# Nanobody replacements along a strand of a Chloroflexota phosphoesterase

The surface covered by this nanobody lay along a β-strand near the C-terminus of its target, a phosphoesterase from Chloroflexota, and extended onto neighbouring strands and loops. It presented exposed backbone groups and a mixture of nonpolar, polar and charged side chains.

Target sequence: MILSLYLSLQILIKLIKLNNIKNILIISDTHQRSYNELHNEIKKQISNANLVIHCGDITSENVINGIKKNAKQSILVHGNSDSKEIRESLPMKKIFQINDITFGVIHPYWGGPPPIDYELILNHFKNIKPQYILFGHTHDSHIEVYKGVTFINPGQGYSEFIIPASYCVIKMNKNQLSIKITKILN

Starting nanobody sequence: QVQLQESGGGLVQPGSSLRLSCAASGFTFSEASMHWVRQAPGKGPEWVSSIKGYSNKTNYATSVKGRFSISRDNPSKTLYLQMNSLRPEDSAVYYCARVLLRRTDGEIVIDVYRGQGTQVTVSS

In silico complex, binder last:
């Protein structure tokens, strides 16, 4: 029966419900060999956040372990530059909920060159449609609404030559939600 | 402070029409992107429609396109949602929301503020 298959798929894609989350740090594409090499402002934000989301391309287990140790709570997915070992230890995508708001996290490495095909991303969430999709891959800090879903890319989580690192913070309360992408400028 | 006050909800039969209003204050209304969002009990919020400030460009969720019409009156700082051909699945609390986007050299900021909502119930 098709319902039985649907229930099996829901078990495989477990919806995580989180309580008492007022701020969320979103980072992606950090590409650093160690946690200590992360930008100091990003490490400060990791310690301050109620929840840290990494949208993939972490490239180092040391960084994964550092985030898990220093964040109050964390959700990490793997990306296209992550090793086989990292891809086996982290999920491809995550779905979670805060105050009846559904978030998806994914690193869309099946997509072609920019621009990102948001319809292909949405197809990964067709069973439970999120209000927000947090993604990486393009290294481009960006916020866009497509078909009623807010797509957020925090940008690259490292600095390279003149290209700054960036991160995103979501702050939430009863009637307000603030999304802020910050570039770390000298 | 930003205030949004929704009104015009009620209990109606399927096929009926309702017009929702949202009175706004505490910000430059004419510049703001305004939205309607609805939330049924036990479900997450669902975006319904938007209207941009300066261009008045409108967009609709596929579930309401052709039945709902968003409009605004900038002098009175009022947002409207005309809802026609109402169905039981349209039953929800409807929220007016202001979405503000600000871009600078070092920041992209989206601030979303919503009101307390107005109940729409479509039932035979």
């Amino acid at each position: 029966m098709i319902l039985s298959l649907y229930l099996s798929l829901q078990i495989l894609i477990k919806l995580i419900k989180l309580n008492n989350i007022k701020n969320i740090l979103i980072i992606s594409d950090t590409h650093q060999r160690s946690y200590n090499e992360l930008h100091n402002e990003i490490k400060k934000q990791i310690s301050n956040a109620n929840l840290v989301i990494h949208c993939g391309d972490i490239t180092s287990e040391n960084v994964i372990n550092g985030i898990k140790k220093n964040a109050k709570q964390s959700i990490l997915v793997h990306g296209n530059s992550d090793s086989k070992e990292i891809r086996e230890s982290l999920p491809m995508k995550k779905i979670f909920q805060i105050n009846d708001i559904t978030f998806g996290v994914i690193h869309p490495y099946w997509g072609g060159p920019p621009p990102i095909d948001y319809e292909l991303i949405l197809n990964h969430f067709k069973n439970i449609k999120p209000q927000y999709i947090l993604f990486g891959h393009t290294h481009d800090s960006h916020i866009e609404v497509y078909k009623g879903v807010t797509f957020i890319n925090p940008g690259q989580g490292y600095s390279e030559f003149i290209i700054p690192a960036s991160y995103c913070v979501i702050k939430m309360n009863k009637n307000q939600l603030s999304i802020k992408i910050t570039k770390i400028l000298n | 402070q930003v205030q949004l006050q929704e009104s015009g909800g009620g209990l109606v039969q399927p096929g009926s029409s309702l017009r929702l209003s949202c009175a706004a204050s505490g910000f430059t209304f004419s510049e703001a992107s305004m939205h309607w969002v609805r939330q049924a009990p036990g479900k997450g919020p669902e975006w319904v429609s938007s209207i941009k400030g300066y261009s008045n460009k409108t967009n609709y969720a596929t579930s309401v396109k052709g039945r709902f019409s968003i409009s605004r009156d900038n002098p009175s700082k009022t947002l409207y949602l005309q809802m026609n051909s109402l169905r039981p699945e349209d039953s929800a609390v409807y929220y007016c929301a202001r979405v503000l986007l600000r871009r600078t050299d070092g920041e992209i900021v989206i601030d979303v503020y919503r009101g307390q909502g107005t109940q729409v119930t479509v039932s035979s």

Residues are numbered sequentially along each chain, without antibody numbering conventions. All structures and binding outcomes described here were predicted by computation, and none was measured.

In the starting model, the binder's third hypervariable loop, CDR3, ran alongside the target strand. Binder residues Gly106, Ile108, Ile110, Val112 and Arg114 made backbone hydrogen bonds with target Lys183, Ile181, Ile179, Leu177 and Asn175, respectively. From the binder framework, Pro45 and Trp47 rested against target Gln131 and Gly148. Each mutant was made from, and compared with, the best design so far, called the parent.

## R102T/D105P

The net result of R102T/D105P was improved predicted binding. In CDR3, position 102 had no lasting target contact as arginine or threonine, and position 105 only grazed target Lys183 as aspartate or proline. Farther along, binder Arg114 gained a hydrogen bond to the backbone of target Lys174. The contacts of the replaced residues did not explain the gain, and neither could be credited alone. The mutant became the parent.

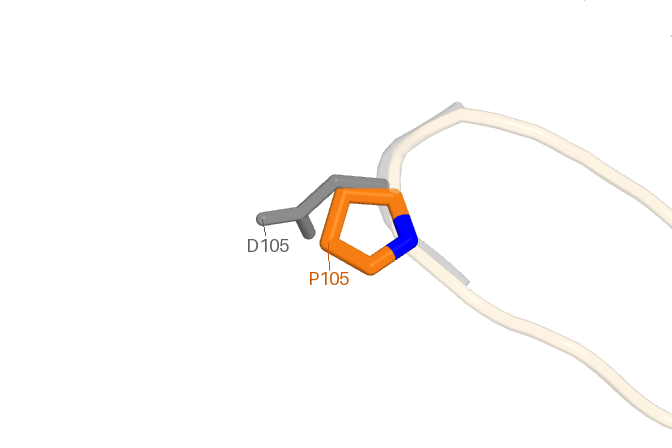
D105P, with no target residue near enough to draw; close-ups show old side chains in gray, new ones in orange and target residues in blue. Each close-up shows one of several predicted models, with close polar atoms joined by dashes; only those that persist from model to model count as bonds in the text.

## I110P/Y113R

Under I110P/Y113R, the predicted affinity fell steeply. In the parent, Ile110 lay against target Ile143 and paired with the backbone of Ile179, while binder Tyr113 contacted target Gln176. The mutant could not be placed reliably on the target. Proline lacks an amide hydrogen and fits poorly within a strand, so it may have disrupted the pairing, although loss of the tyrosine could also have contributed. The parent was retained.

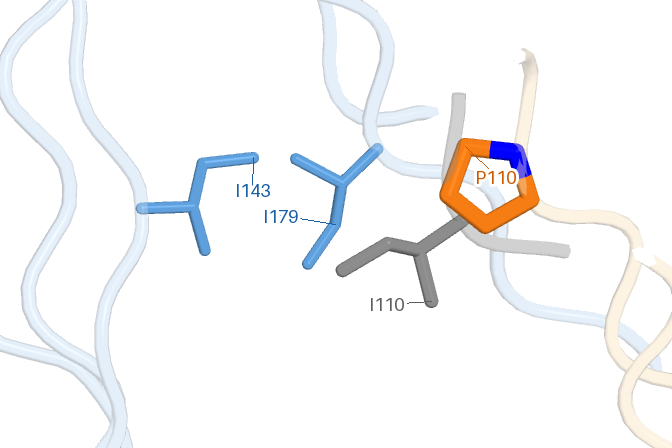
I110P, superimposed on the parent's pose, with target Ile143 and Ile179.

## E107M

Relative to the parent, E107M weakened the modelled interaction. Glu107 of CDR3 had formed a salt bridge with target Lys180. Methionine still lay against the lysine but offered no opposite charge, which probably accounted for the decline. Hydrogen bonds from the backbone of binder Arg114 and Gly115 to target Asn175 were also lost. Glutamate was kept.

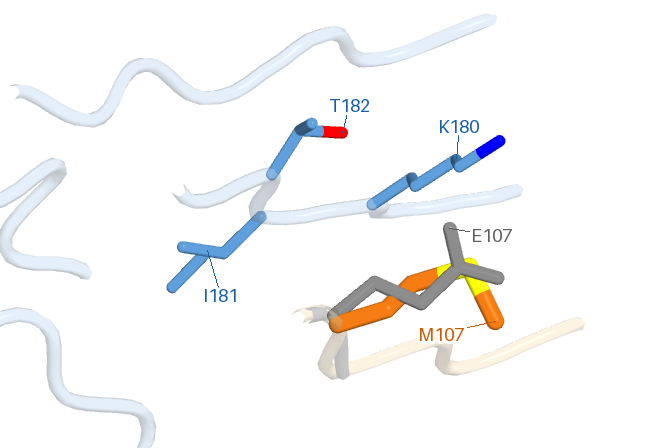
E107M beside target Lys180, Ile181 and Thr182.

## I110M

I110M registered as a predicted gain in affinity. Methionine preserved this CDR3 position's contact with target Ile143 and its backbone bond to Ile179, and it also packed against Ile179. The longer, flexible side chain presumably fitted this nonpolar patch more fully. In the binder framework, Pro45 gained a hydrogen bond to target Gln131 and Trp47 settled against target Lys147 and Gly148, while Arg114 lost contacts with target Lys174 and Asn175. The replacement was carried forward.

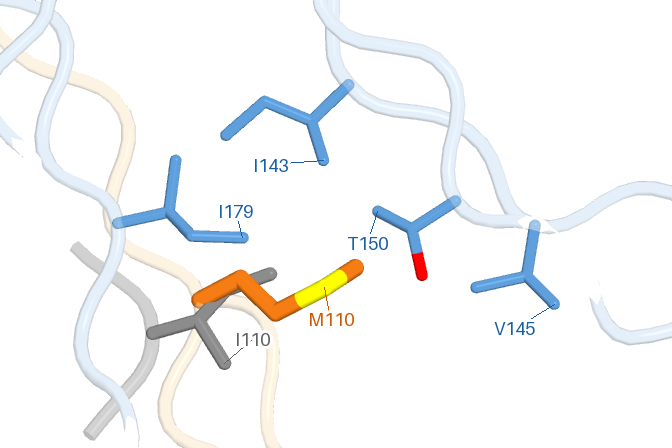
I110M among target Ile143, Val145, Thr150 and Ile179.

## S30T/V99T

The outcome of S30T/V99T was better computed binding. Neither position 30 in CDR1 nor position 99 in CDR3 touched the target consistently, before or after replacement. Binder Val112 did gain packing against target Leu177, so an indirect effect on the loop was possible, but the cause remained unclear. Both threonines passed into the new parent.

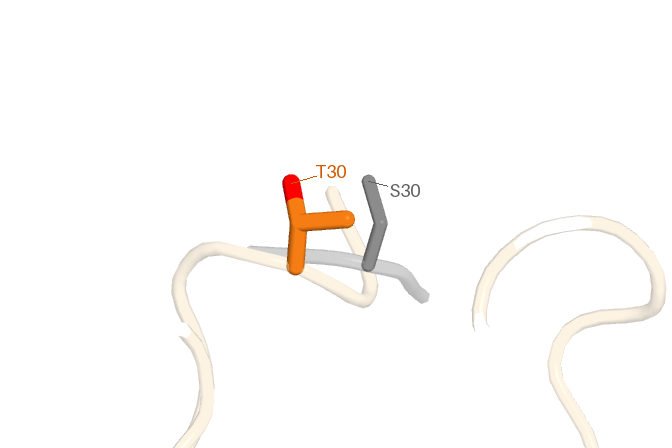
S30T, with no target residue close enough to be shown.

## I108Y/M110Y

With I108Y/M110Y, the expected affinity dropped sharply. In the parent's CDR3, Ile108 contacted target Ser141, Ile143 and Ile181, and Met110 by now reached target Val145 as well as Ile143 and Ile179. Tyr108 exchanged Ser141 for His142 and hydrogen-bonded to the Ile143 backbone, while Tyr110 added target Thr150. Both kept their backbone pairing.

Added contacts therefore did not ensure a better design. Two rigid aromatic rings on the same face of the strand may have been too bulky for the patch, though their separate effects were unknown. The mutant was discarded.

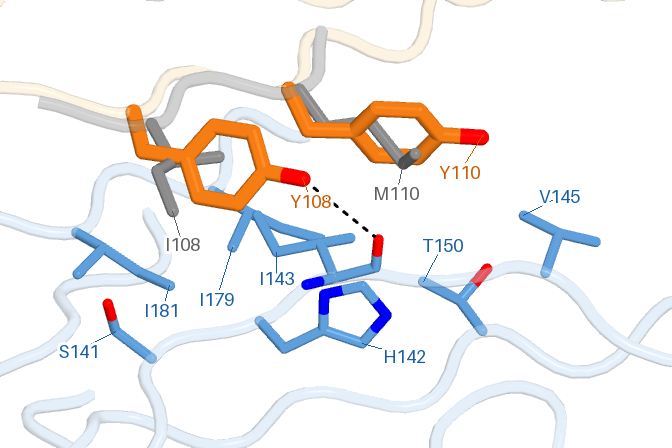
I108Y/M110Y with target residues including His142, Ile143, Val145, Thr150, Ile179 and Ile181.

## V109Y

Compared with the parent, V109Y made the predicted interaction neither appreciably stronger nor weaker. Side chains alternate between the faces of a strand, so binder Val109 pointed away from the nonpolar patch and met target Lys180. Tyrosine kept that contact and added target Ser178, while binder Asp111 shifted its hydrogen bond from Ser178 to target Gln176. This face apparently had room for a ring without rewarding it. Valine stayed.

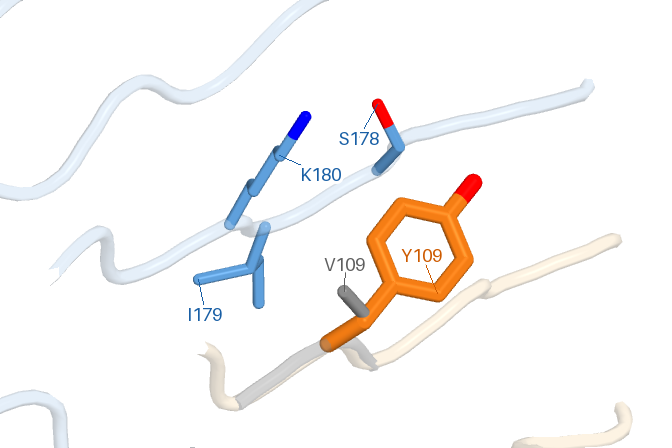
V109Y next to target Ser178, Ile179 and Lys180.

## P105E/V109T

P105E/V109T emerged as roughly neutral for computed affinity. Binder Glu105, like the proline, merely brushed target Lys183. Binder Thr109 replaced valine's packing against target Lys180 with glancing contacts to that residue, Ile143, Ser178 and Ile179. An acid placed near a lysine thus did not necessarily form a salt bridge. The parent was unchanged.

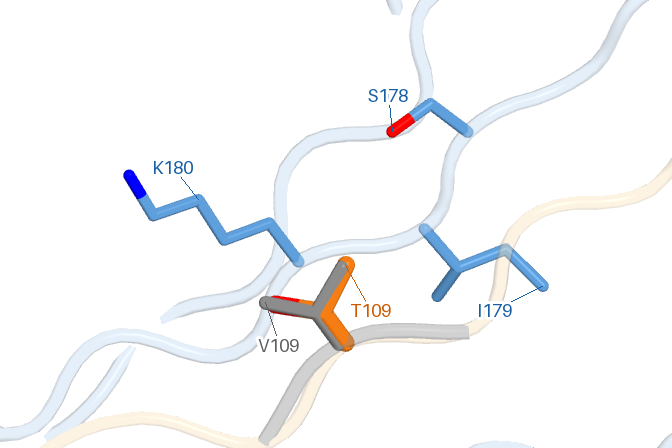
V109T alongside target Ser178, Ile179 and Lys180.

## I108Q/V109S

The net effect of I108Q/V109S was poorer predicted binding. Binder Gln108 still contacted target Ile181, but traded packing against Ser141 and Ile143 for hydrogen bonds to their backbones. Binder Ser109 remained against target Lys180. Elsewhere in CDR3, Arg103 gained a hydrogen bond to the target Ile143 backbone, and Asp111 lost its bond to target Ser178.

Because position 109 had tolerated other residues, the likelier cause was the loss of nonpolar contact at 108, although this pair did not isolate it. Neither replacement was kept.

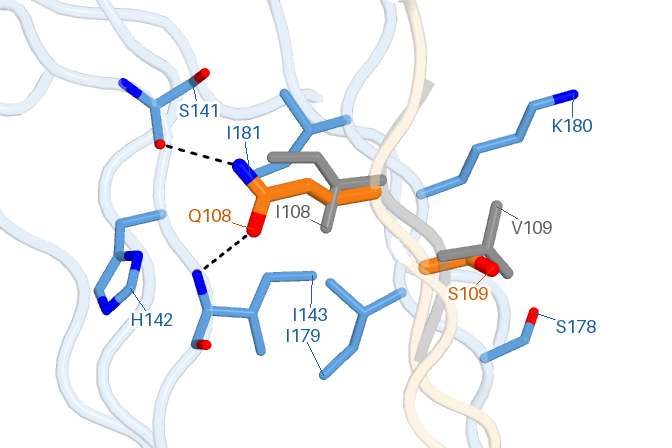
I108Q/V109S with target Ser141 to Ile143 and Ser178 to Ile181.

## N59S/P105D

Under N59S/P105D, the modelled affinity hardly moved. Position 59 in CDR2 made no persistent target contact with either side chain, and binder residue 105 only exchanged a faint contact with target Lys183 for one with Leu185. Both sites appeared peripheral, and the parent stood.

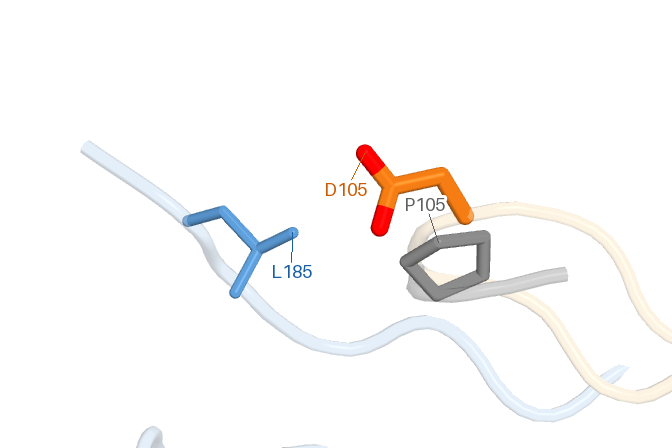
P105D near target Leu185.

## V112Q/Y113N

Relative to the parent, V112Q/Y113N made the predicted interaction far weaker. At the end of CDR3, Val112 had both paired with and packed against target Leu177, and Tyr113 had leaned on target Gln176. With polar amides in their place, no dependable bound arrangement was found, perhaps because the original side chains had secured this end of the strand. I110P/Y113R had likewise removed Tyr113 and left the pose uncertain, which suggested a role for the tyrosine without proving one. The mutant was set aside.

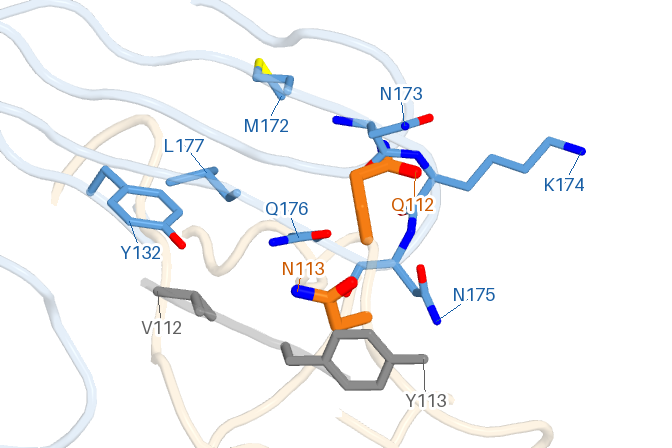
V112Q/Y113N, overlaid on the parent's pose, with target Tyr132 and Met172 to Leu177.

## M110A

M110A registered as a predicted loss of affinity. Alanine retained the backbone bond to target Ile179 and contact with Ile143 and Ile179, but no longer reached Val145. Binder Val112 also lost its packing against target Leu177. Together with the gain from I110M, this suggested that the patch favored a nonpolar side chain with some reach. Methionine was retained.

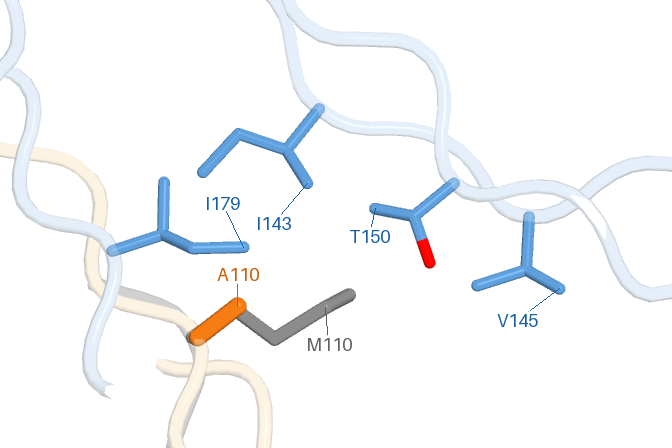
M110A facing target Ile143, Val145, Thr150 and Ile179.

## V109L

The result of V109L was essentially unaltered computed binding. Leucine rested against target Lys180 as valine had, consistent with a permissive CDR3 position. Binder Asp111 lost its hydrogen bond to target Ser178, which implied that this bond contributed little. The replacement was not adopted.

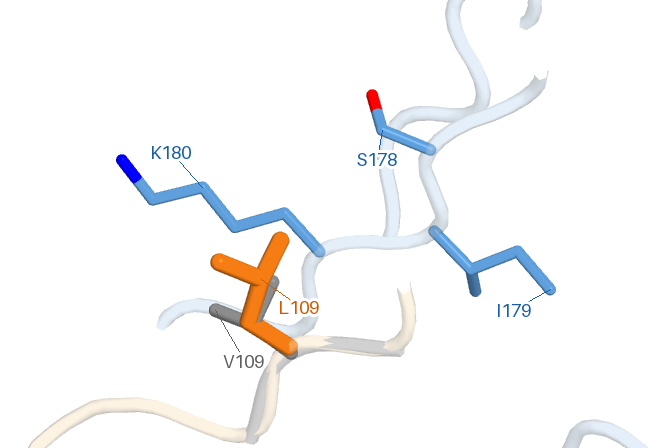
V109L beside target Ser178, Ile179 and Lys180.

## E107W/I108L

Under E107W/I108L, the expected affinity declined. Binder Trp107 lay against target Lys180 but could not form glutamate's salt bridge. Binder Leu108 kept its backbone pairing and its contacts with target Ile143 and Ile181, while exchanging Ser141 for His142. Loss of the charge pair was a plausible cause, as in E107M, although the altered branching at 108 might also have mattered. The parent was kept.

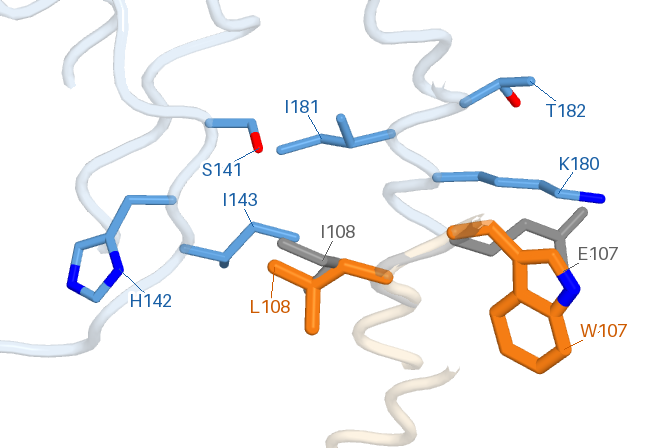
E107W/I108L with target Ser141 to Ile143 and Lys180 to Thr182.

## R103M

Measured against the parent only by prediction, R103M left the interaction about as strong as before. Arg103 of CDR3 had just skimmed target His142 and Ile143, and methionine made no sustained contact. The positive charge here therefore seemed dispensable, but its removal offered no advantage and arginine remained.

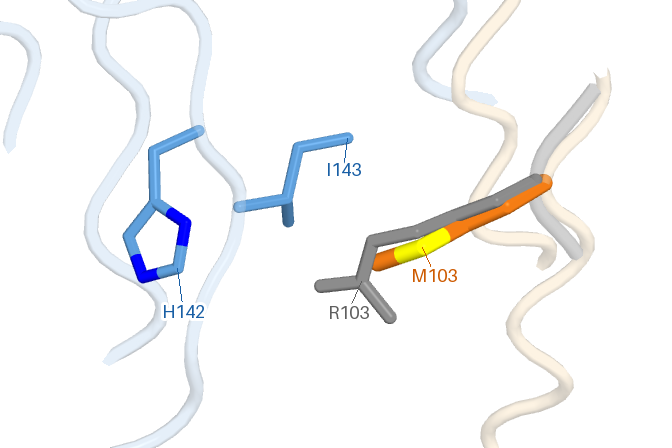
R103M near target His142 and Ile143.

## T99V/P105D

T99V/P105D emerged as making little difference to predicted affinity. Both CDR3 replacements restored starting residues: position 99 still had no stable target contact, and position 105 still grazed target Lys183. Binder Val112 lost its packing against target Leu177 without evident cost. The earlier gains thus may not have depended on Thr99 or Pro105, although their partners, S30T and R102T, were never tested alone. The parent was retained.

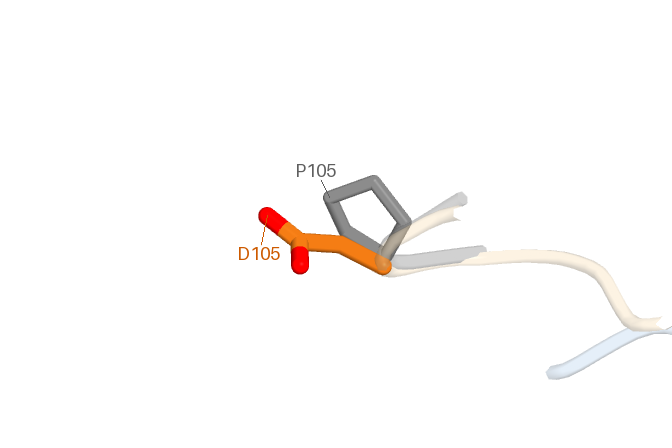
P105D, with no target residue within drawing range.

## The R102T/D105P/I110M/S30T/V99T design

The best design overall combined R102T/D105P, I110M and S30T/V99T. It was predicted to bind far better than the starting nanobody, and its interface was modelled with confidence.

Final sequence: QVQLQESGGGLVQPGSSLRLSCAASGFTFTEASMHWVRQAPGKGPEWVSSIKGYSNKTNYATSVKGRFSISRDNPSKTLYLQMNSLRPEDSAVYYCARTLLTRTPGEIVMDVYRGQGTQVTVSS

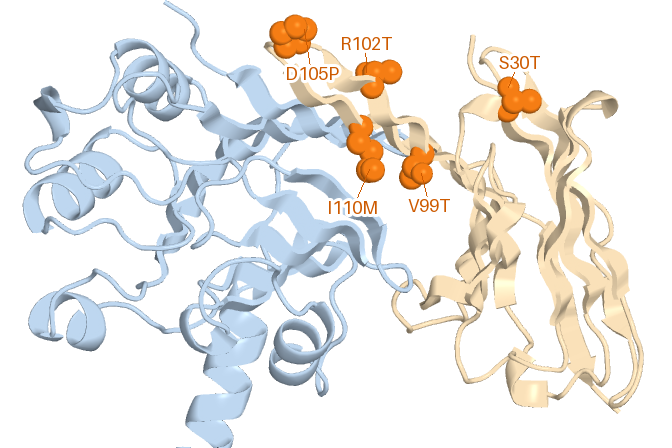
The whole final complex, with the target in pale blue, the binder in pale orange and side chains that differ from the start as orange spheres.

The predictions favored a binder whose residues 106 to 114 paired with the target strand, with framework Gln39, Pro45 and Trp47 resting on nearby target loops. On one face, the target patch of Ile143, Val145, Ile179 and Ile181 was best matched by nonpolar, nonaromatic side chains: isoleucine at binder position 108 and the long, flexible methionine at 110. On the other, target Lys180 was best matched by a negative charge, supplied by binder Glu107. Binder positions 103, 105 and 109 tolerated variation.

The changes to avoid, on these predictions, were removal of the charge at binder position 107 and shortening of 110 to alanine. Paired replacements also argued against proline within the strand, tyrosines at both 108 and 110, a polar residue at 108, and polar substitutes for Val112 and Tyr113.